# Designing a minibinder against an SRPBCC domain-containing protein

An exposed isoleucine on a β-strand, with charged residues nearby, marked the binding site on this Bacteroidota bacterium SRPBCC domain-containing protein. The binder was a helical chain of 94 residues. All structures and binding effects here were computed, not measured in a laboratory.

Target sequence: MNSTESAVIEGTLCKEVIINAPVSKVWKALTEKEQIDQWFMPPENFKPEIGNTFKMTGSKDGVSYPHTCTITEIIPEKILAYTWSISAIDGETLVTWELQEMNSGTKLTLTHSNWDKVKFNTTAISTNDYINGWNHFTNKLKEYSETL

Starting binder and first lead: LEEAFELLARAFRFFIRVLRERGERDAAREFDRYFRRLEELARNGNAREFIREIRAFQRFFRGFQRARRNGSSEWPSYIRYIKRAFRYALEEAQ

Predicted starting complex, target first:
């Protein structure tokens, strides 16, 4: 149980996780569609290529929130970044996954930035939903990557 | 040393493609020459020359950047990507 909640500070949500798996395994879990399906919202049209646009559907209280994402950075075993767009938000945010190799594992840093440059057009979801969602999904990524 | 090259290769190829699509063929050829030299140096294991070539590219790239200070909204993202890739490649090569 995490007794300290993440918050959006200066438009950025940041989450760090230590994963007891080699950086190459974590990278594959982030960049191979069949592996992404195991821990995350299953993406449609995901290709690990700069400029690829893919779609994912999140949900809350029975309501679907389709996400459209476009890859803006991909540096093998270091960085995967993509834009983050949904109809409930006017504007677009940025998700960045950063991996650092450690002696016995991987330090994963997730940032979700540009919240200060967008506006929710509904009260049904907020940044708290994304804080909670990222806690959930980064834990699933950790569990998945540490299997085997 | 080939691992260092692989860290920058996708960003470099992407940037060359962007230059060609925008009609900047002379710049694209110059980027391609740096790319090919870095690839060769990485294959040959010549780390000192590889690092020197990266730094030569970075000096060239600063001039390139100044000429494009107010490009499209996508241009800062492209610049950030390739600069980060070179930073990682230098770290790996050192």
């Amino acid at each position: 149980m995490n007794s300290t909640e993440s918050a959006v500070i200066e438009g950025t949500l940041c989450k760090e996780v230590i994963i007891n798996a080699p950086v190459s395994k974590v990278w594959k879990a982030l960049t191979e569609k069949e592996q992404i399906d195991q821990w995350f919202m299953p993406p449609e049209n995901f290709k690990p290529e700069i400029g690829n646009t893919f779609k994912m559907t999140g949900s809350k209280d029975g309501v679907s929130y389709p996400h459209t994402c476009t890859i803006t950075e991909i540096i093998p075993e270091k960085i995967l970044a993509y834009t983050w767009s949904i109809s409930a938000i006017d504007g677009e945010t940025l998700v960045t996954w950063e991996l650092q190799e450690m002696n016995s594992g991987t330090k994963l840093t997730l940032t979700h930035s540009n919240w200060d440059k967008v506006k929710f057009n509904t009260t049904a979801i907020s940044t708290n939903d994304y804080i909670n969602g990222w806690n959930h999904f980064t834990n699933k990524l950790k569990e998945y990557s540490e299997t085997l | 040393l080939e691992e260092a090259f692989e860290l920058l290769a996708r960003a470099f190829r992407f940037f060359i493609r962007v230059l060609r699509e925008r009609g900047e063929r002379d710049a694209a050829r110059e980027f391609d020459r740096y790319f090919r030299r870095l690839e060769e140096l990485a294959r040959n294991g010549n780390a000192r020359e590889f690092i020197r070539e990266i730094r030569a590219f970075q000096r060239f790239f600063r001039g390139f950047q100044r000429a494009r200070r107010n490009g499209s909204s996508e241009w800062p993202s492209y610049i950030r990507y390739i600069k980060r890739a070179f930073r990682y490649a230098l770290e790996e090569a050192q």

## Trial 1

The changes were p.Phe14Trp, p.Tyr81Lys, p.Ala85Leu and p.Tyr88Arg. Binder Phe14, in helix 1, had touched target Ile50; the others, in helix 4, had surrounded target Ile75. Under these changes, predicted affinity fell sharply. No reliable pose emerged, perhaps because charged side chains suited the isoleucine patch poorly.

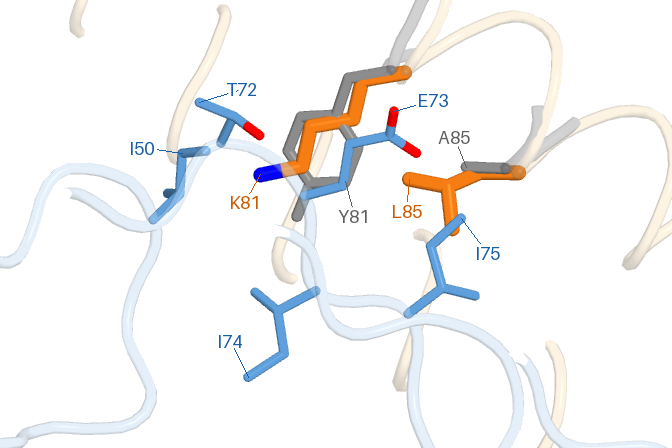
Changes p.Tyr81Lys and p.Ala85Leu on the earlier pose (old gray, new orange), with target Ile50 and Ile75 in blue. The close-ups each come from a single predicted structure, whose polar contacts are dashed; the text follows the consensus of the predictions, so the two can differ.

## Trial 2

This trial combined p.Leu7Met, p.Arg80Met, p.Tyr81Lys and p.Tyr88His. Binder Arg80 had formed a salt bridge with target Glu73, and the others had contacted target Ile75. Per the model, binding moved far below the current lead's. The binder could not be placed confidently; losing both tyrosines again was a plausible cause.

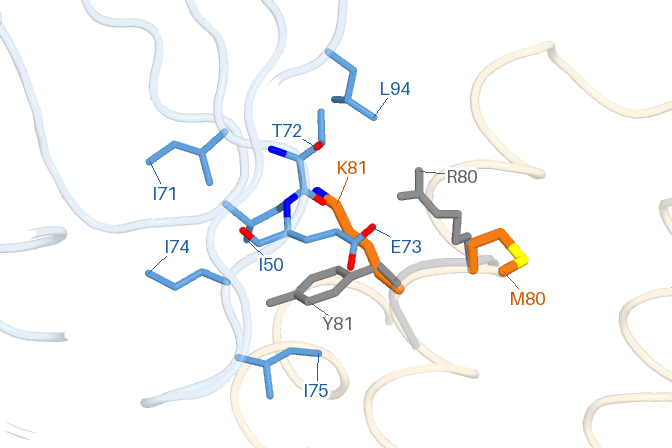
Changes p.Tyr81Lys and p.Arg80Met on the earlier pose, near target Ile50 and Glu73.

## Trial 3

Next came p.Glu6Asp and p.Glu74Arg. Binder Glu6 had grazed target Pro76, while binder Glu74 had no lasting contact. As I saw it, the pair was a predicted gain for binding, and it became the current lead.

Binder Asp6 made no steady contact, but Arg74 lay against target Thr70 and Thr83 and formed a salt bridge with target Glu92. Reversing the charge near that acid probably helped, though neither change was tested alone. Binder Ser77 and Tyr78 also reached target Thr72, while binder Leu7 lost its packing.

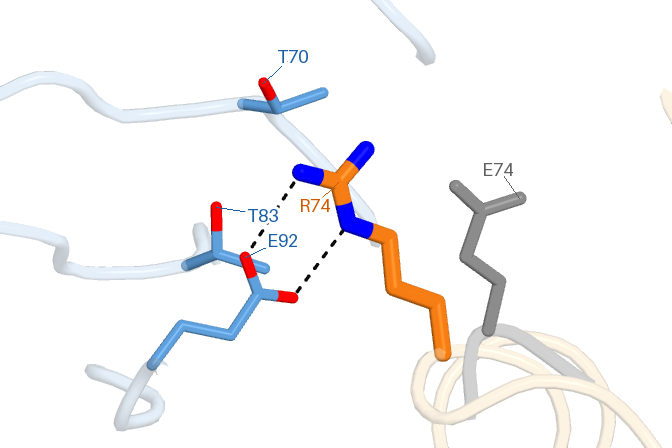
Change p.Glu74Arg with target Thr70, Thr83 and Glu92, the old binder overlaid on the new pose.

## Trial 4

The changes were p.Arg10Leu and p.Arg84Pro. Binder Arg10 had only skimmed the target, whereas Arg84 had paired with target Glu73 and rested on Ile79. I flagged the variant as probably far looser than the current lead, with no dependable predicted pose. Proline removed a charge and may have distorted helix 4.

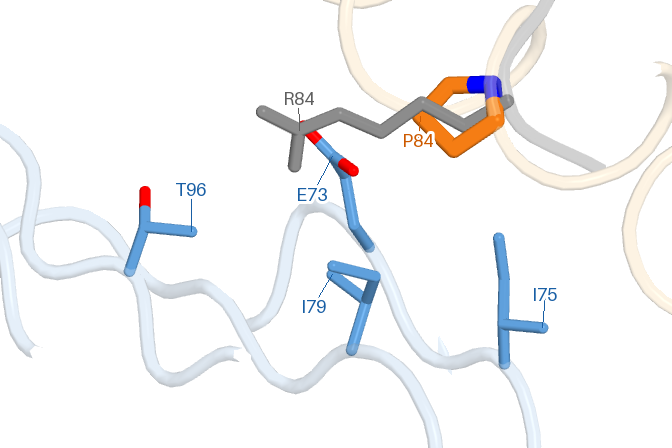
Change p.Arg84Pro on the earlier pose, near target Glu73 and Ile79.

## Trial 5

This variant carried p.Arg10Tyr, p.Phe14Leu, p.Arg74Val and p.Tyr78Ala. Binder Phe14 and Tyr78 had covered target Ile50, and binder Arg74 had paired with target Glu92. Considered together, the changes greatly worsened modelled binding. The pose was uncertain, but smaller side chains plausibly sacrificed both packing and the salt bridge.

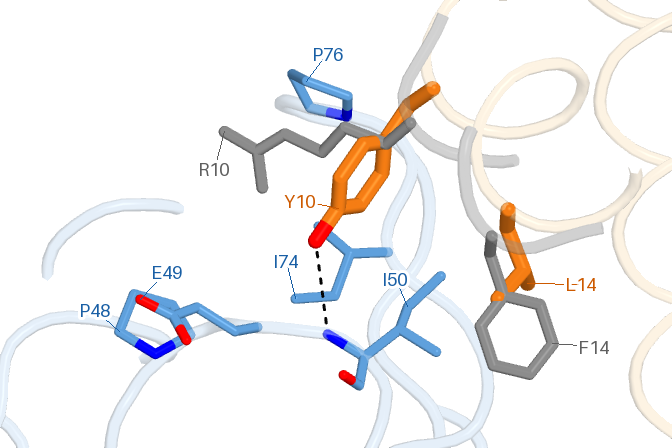
Changes p.Arg10Tyr and p.Phe14Leu near target Pro48, Ile50 and Ile74.

## Trial 6

Helix 4 received p.Arg74Val, p.Ser77Tyr, p.Tyr81Ile and p.Arg84Lys. The old residues' target partners had included Glu92, Thr72, Ile50 and Glu73, respectively. Relative to the current lead, the set was predicted to strongly disfavor complex formation. With no trustworthy pose, the loss could not be traced to any one contact.

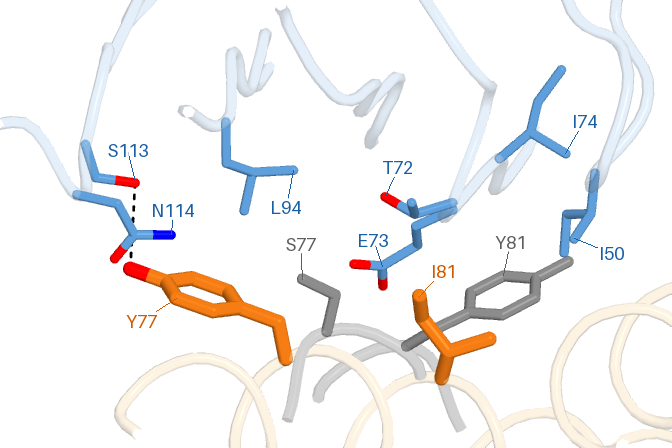
Changes p.Tyr81Ile and p.Ser77Tyr near target Ile50, Thr72 and Leu94.

## Trial 7

The changes were p.Tyr78Gln, p.Arg84Lys, p.Ala85Tyr and p.Tyr88Ile, at positions that had faced target Ile50, Glu73, Ile75 and Lys78. Under them, computed affinity dropped steeply. No clear pose formed; a bulky tyrosine replacing alanine may have crowded target Ile75.

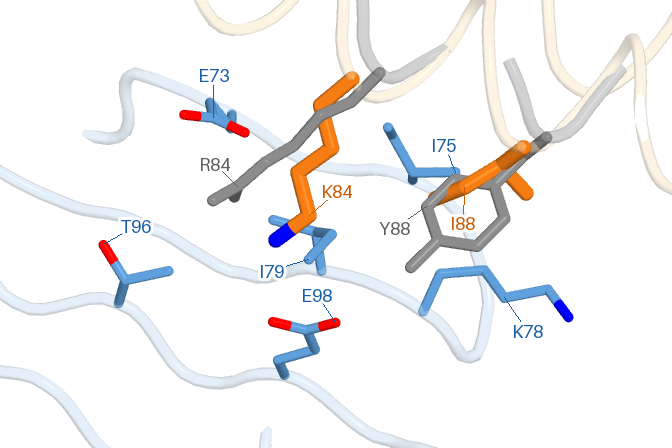
Changes p.Arg84Lys and p.Tyr88Ile on the earlier pose, near target Glu73, Ile75 and Lys78.

## Trial 8

This trial combined p.Ser73Tyr, p.Pro76Asn, p.Ser77Leu and p.Glu92Trp. Binder Ser73 had brushed target Glu92, binder Ser77 had touched target Thr72, and the others had no stable partner. Per the model, binding moved far upward, and all four changes entered the current lead.

The new Tyr73 met target Glu92 and Asn114, the new Leu77 met target Thr72 and Leu94, and the new Trp92 met target Ile75 and Pro76. These larger side chains probably buried more surface at both ends of the interface. Binder Asn76 made no lasting contact, though removing proline may have steadied the helix. Binder Leu7 regained target Ile75, while binder Tyr81 lost its packing and backbone hydrogen bond with target Ile74.

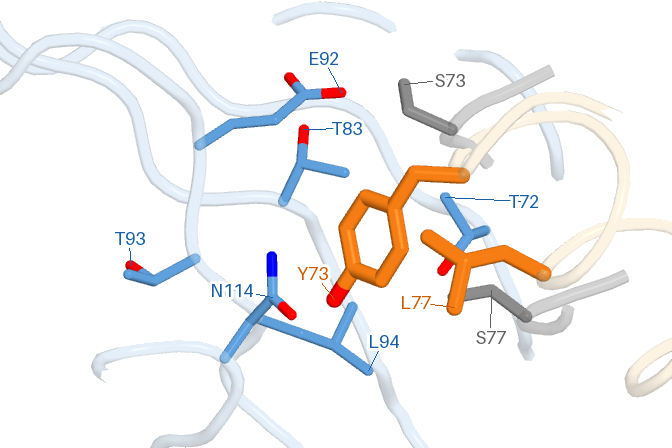
Changes p.Ser77Leu and p.Ser73Tyr with target Thr72, Glu92, Leu94 and Asn114.

## Trial 9

Next came p.Phe14Leu, p.Tyr78Phe, p.Arg80Leu and p.Tyr81Pro. Between them, the old residues had touched target Ile50, Gly51, Thr72 and Glu73. I read the prediction as a large loss for binding. No convincing pose remained, possibly because proline disturbed helix 4 while removing a central ring.

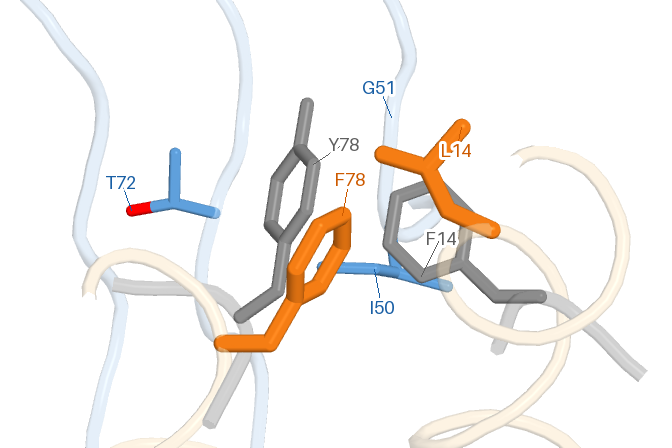
Changes p.Phe14Leu and p.Tyr78Phe on the earlier pose, near target Ile50, Gly51 and Thr72.

## Trial 10

The changes were p.Leu7Ile and p.Tyr88Phe. Both old residues had rested on target Ile75, the tyrosine also on target Lys78. I flagged the pair as probably looser than the current lead in the model.

Binder Phe88 kept those partners and added target Ile79. However, binder Ile7 only grazed target Ile75 and binder Trp92 lost it, so thinner coverage there may have mattered.

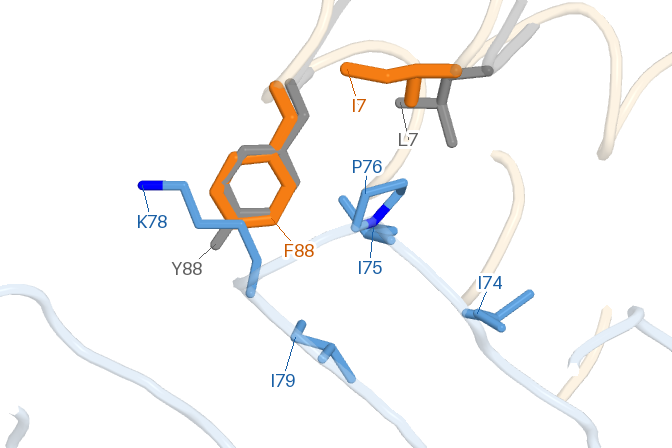
Changes p.Tyr88Phe and p.Leu7Ile with target Ile75, Lys78 and Ile79.

## Trial 11

This variant carried p.Glu3Ala, p.Asp32Glu, p.Leu38Phe and p.Arg48Glu, at positions in helices 1 to 3 that had no sustained target contact. Considered as a set, they improved predicted binding and joined the current lead.

The new residues did not engage the target either, so contacts did not explain the gain. An effect on the binder's own fold was possible.

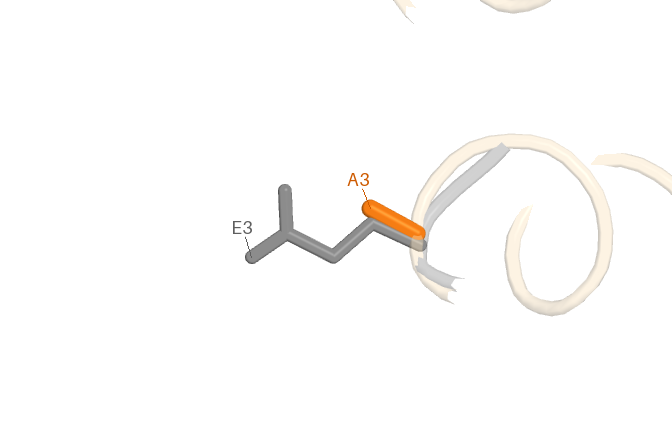
Change p.Glu3Ala, with no target residue near enough to draw.

## Trial 12

This trial paired p.Arg74Ser with p.Tyr81Lys. Binder Arg74 had hydrogen-bonded to target Thr70 and bridged to target Glu92; binder Tyr81 had covered target Ile50 and Glu73. Relative to the current lead, the pair seemed to strongly disfavor the modelled complex. The pose was unresolved, plausibly because both a salt bridge and aromatic packing were gone.

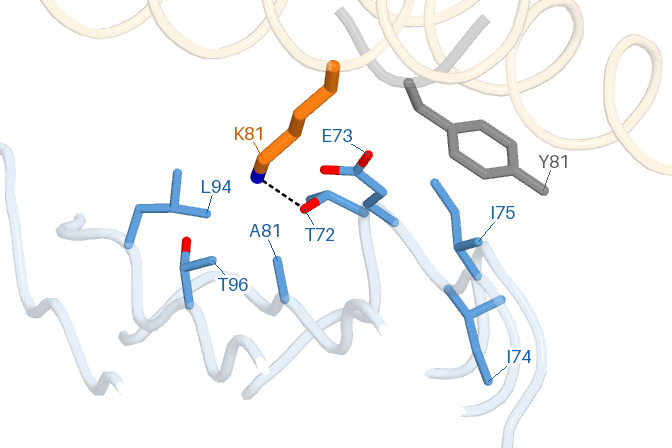
Change p.Tyr81Lys near target Thr72, Glu73 and Ile75.

## Trial 13

The changes were p.Leu7Ala and p.Tyr81Phe. The leucine had touched target Ile75, and the tyrosine target Ile50 and Glu73. Under this pair, predicted affinity went far down.

Binder Phe81 kept those neighbors and added target Ile74 and Ile75, but binder Ala7 merely brushed target Pro76. Binder Arg74 also left target Thr83. Either the leucine's bulk or the tyrosine's hydroxyl could have mattered.

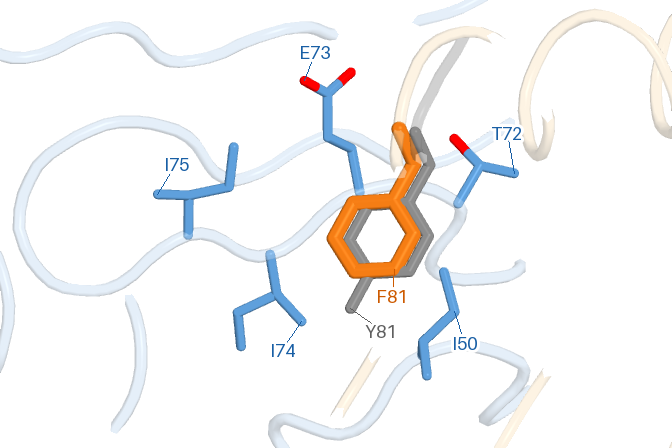
Change p.Tyr81Phe with target Ile50, Glu73, Ile74 and Ile75.

## Trial 14

Next came p.Arg10Lys and p.Tyr88Trp. The arginine had skimmed target Ile50 and Pro76, and the tyrosine had lain on target Ile75 and Lys78. Per the model, binding moved neither clearly up nor down, so the current lead stayed.

Binder Lys10 remained peripheral and Trp88 kept the same partners, suggesting that similar chemistry sufficed.

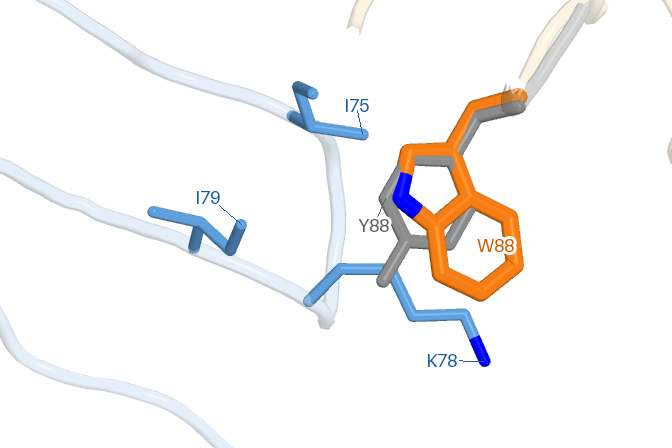
Change p.Tyr88Trp with target Ile75, Lys78 and Ile79.

## Trial 15

This trial combined p.Tyr73His and p.Tyr88Phe. The first tyrosine had contacted target Glu92 and Asn114, the second target Ile75 and Lys78. As I saw it, the pair was a predicted loss for binding.

Binder Phe88 retained its packing, but His73 hardly reached its partners. The smaller ring may have been responsible, although the missing hydroxyl at binder position 88 could also have contributed.

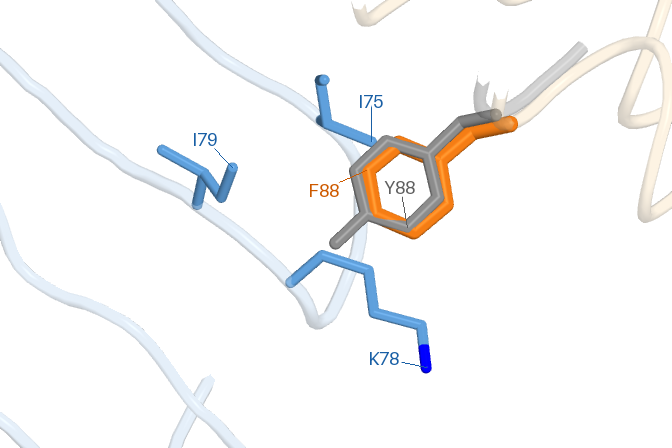
Change p.Tyr88Phe with target Ile75, Lys78 and Ile79.

## Trial 16

Changes p.Leu7Ile and p.Tyr88Phe returned, now alongside those from trial 11. Both old residues had still contacted target Ile75. I flagged the computed complex as probably far looser than the current lead.

Both replacements kept that contact, but binder Trp92 lost target Ile75 and Pro76. As in trial 10, the pair may have acted by displacing the tryptophan.

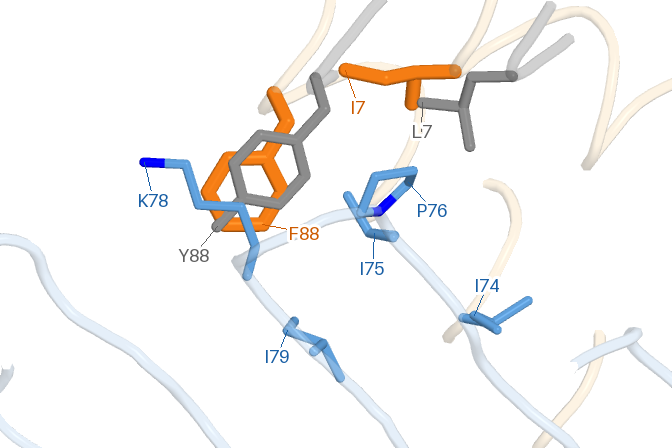
Changes p.Tyr88Phe and p.Leu7Ile with target Ile75, Pro76 and Lys78.

## What the target wanted

The best design came from trial 11 and also carried the changes from trials 3 and 8. Its predicted binding far exceeded the starting binder's, and its interface was modelled confidently.

Final sequence: LEAAFDLLARAFRFFIRVLRERGERDAAREFERYFRRFEELARNGNAEEFIREIRAFQRFFRGFQRARRNGSYRWNLYIRYIKRAFRYALEWAQ

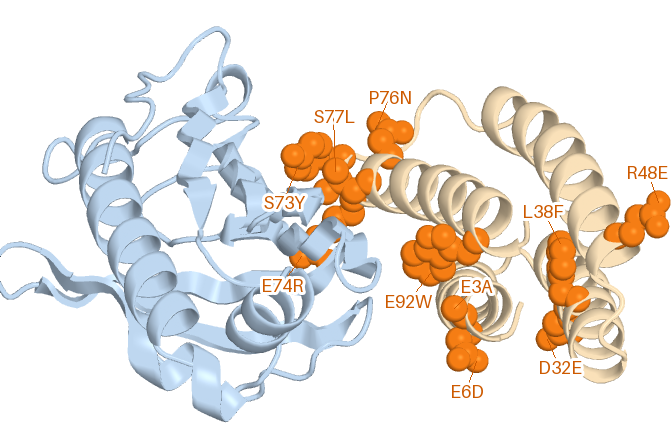
The final complex, with the target pale blue, the binder pale orange and changed side chains as orange spheres.

The predictions favored hydrophobic and aromatic cover for the target's isoleucines: binder Phe14 and Tyr81 on target Ile50, and binder Leu7, Tyr88 and Trp92 on target Ile75. Tryptophan also appeared acceptable at binder position 88. Binder Leu77 and Tyr78 extended the packing over target Thr72, and binder Tyr73 reached target Asn114. Arginines suited the acids, with binder Arg74 pairing with target Glu92 and binder Arg84 with target Glu73.

The predictions disfavored variants that put proline within helix 4, replaced binder Tyr81, shortened binder Arg74 or carried phenylalanine at binder position 88. Because changes always came in groups, each single-position preference remained an inference.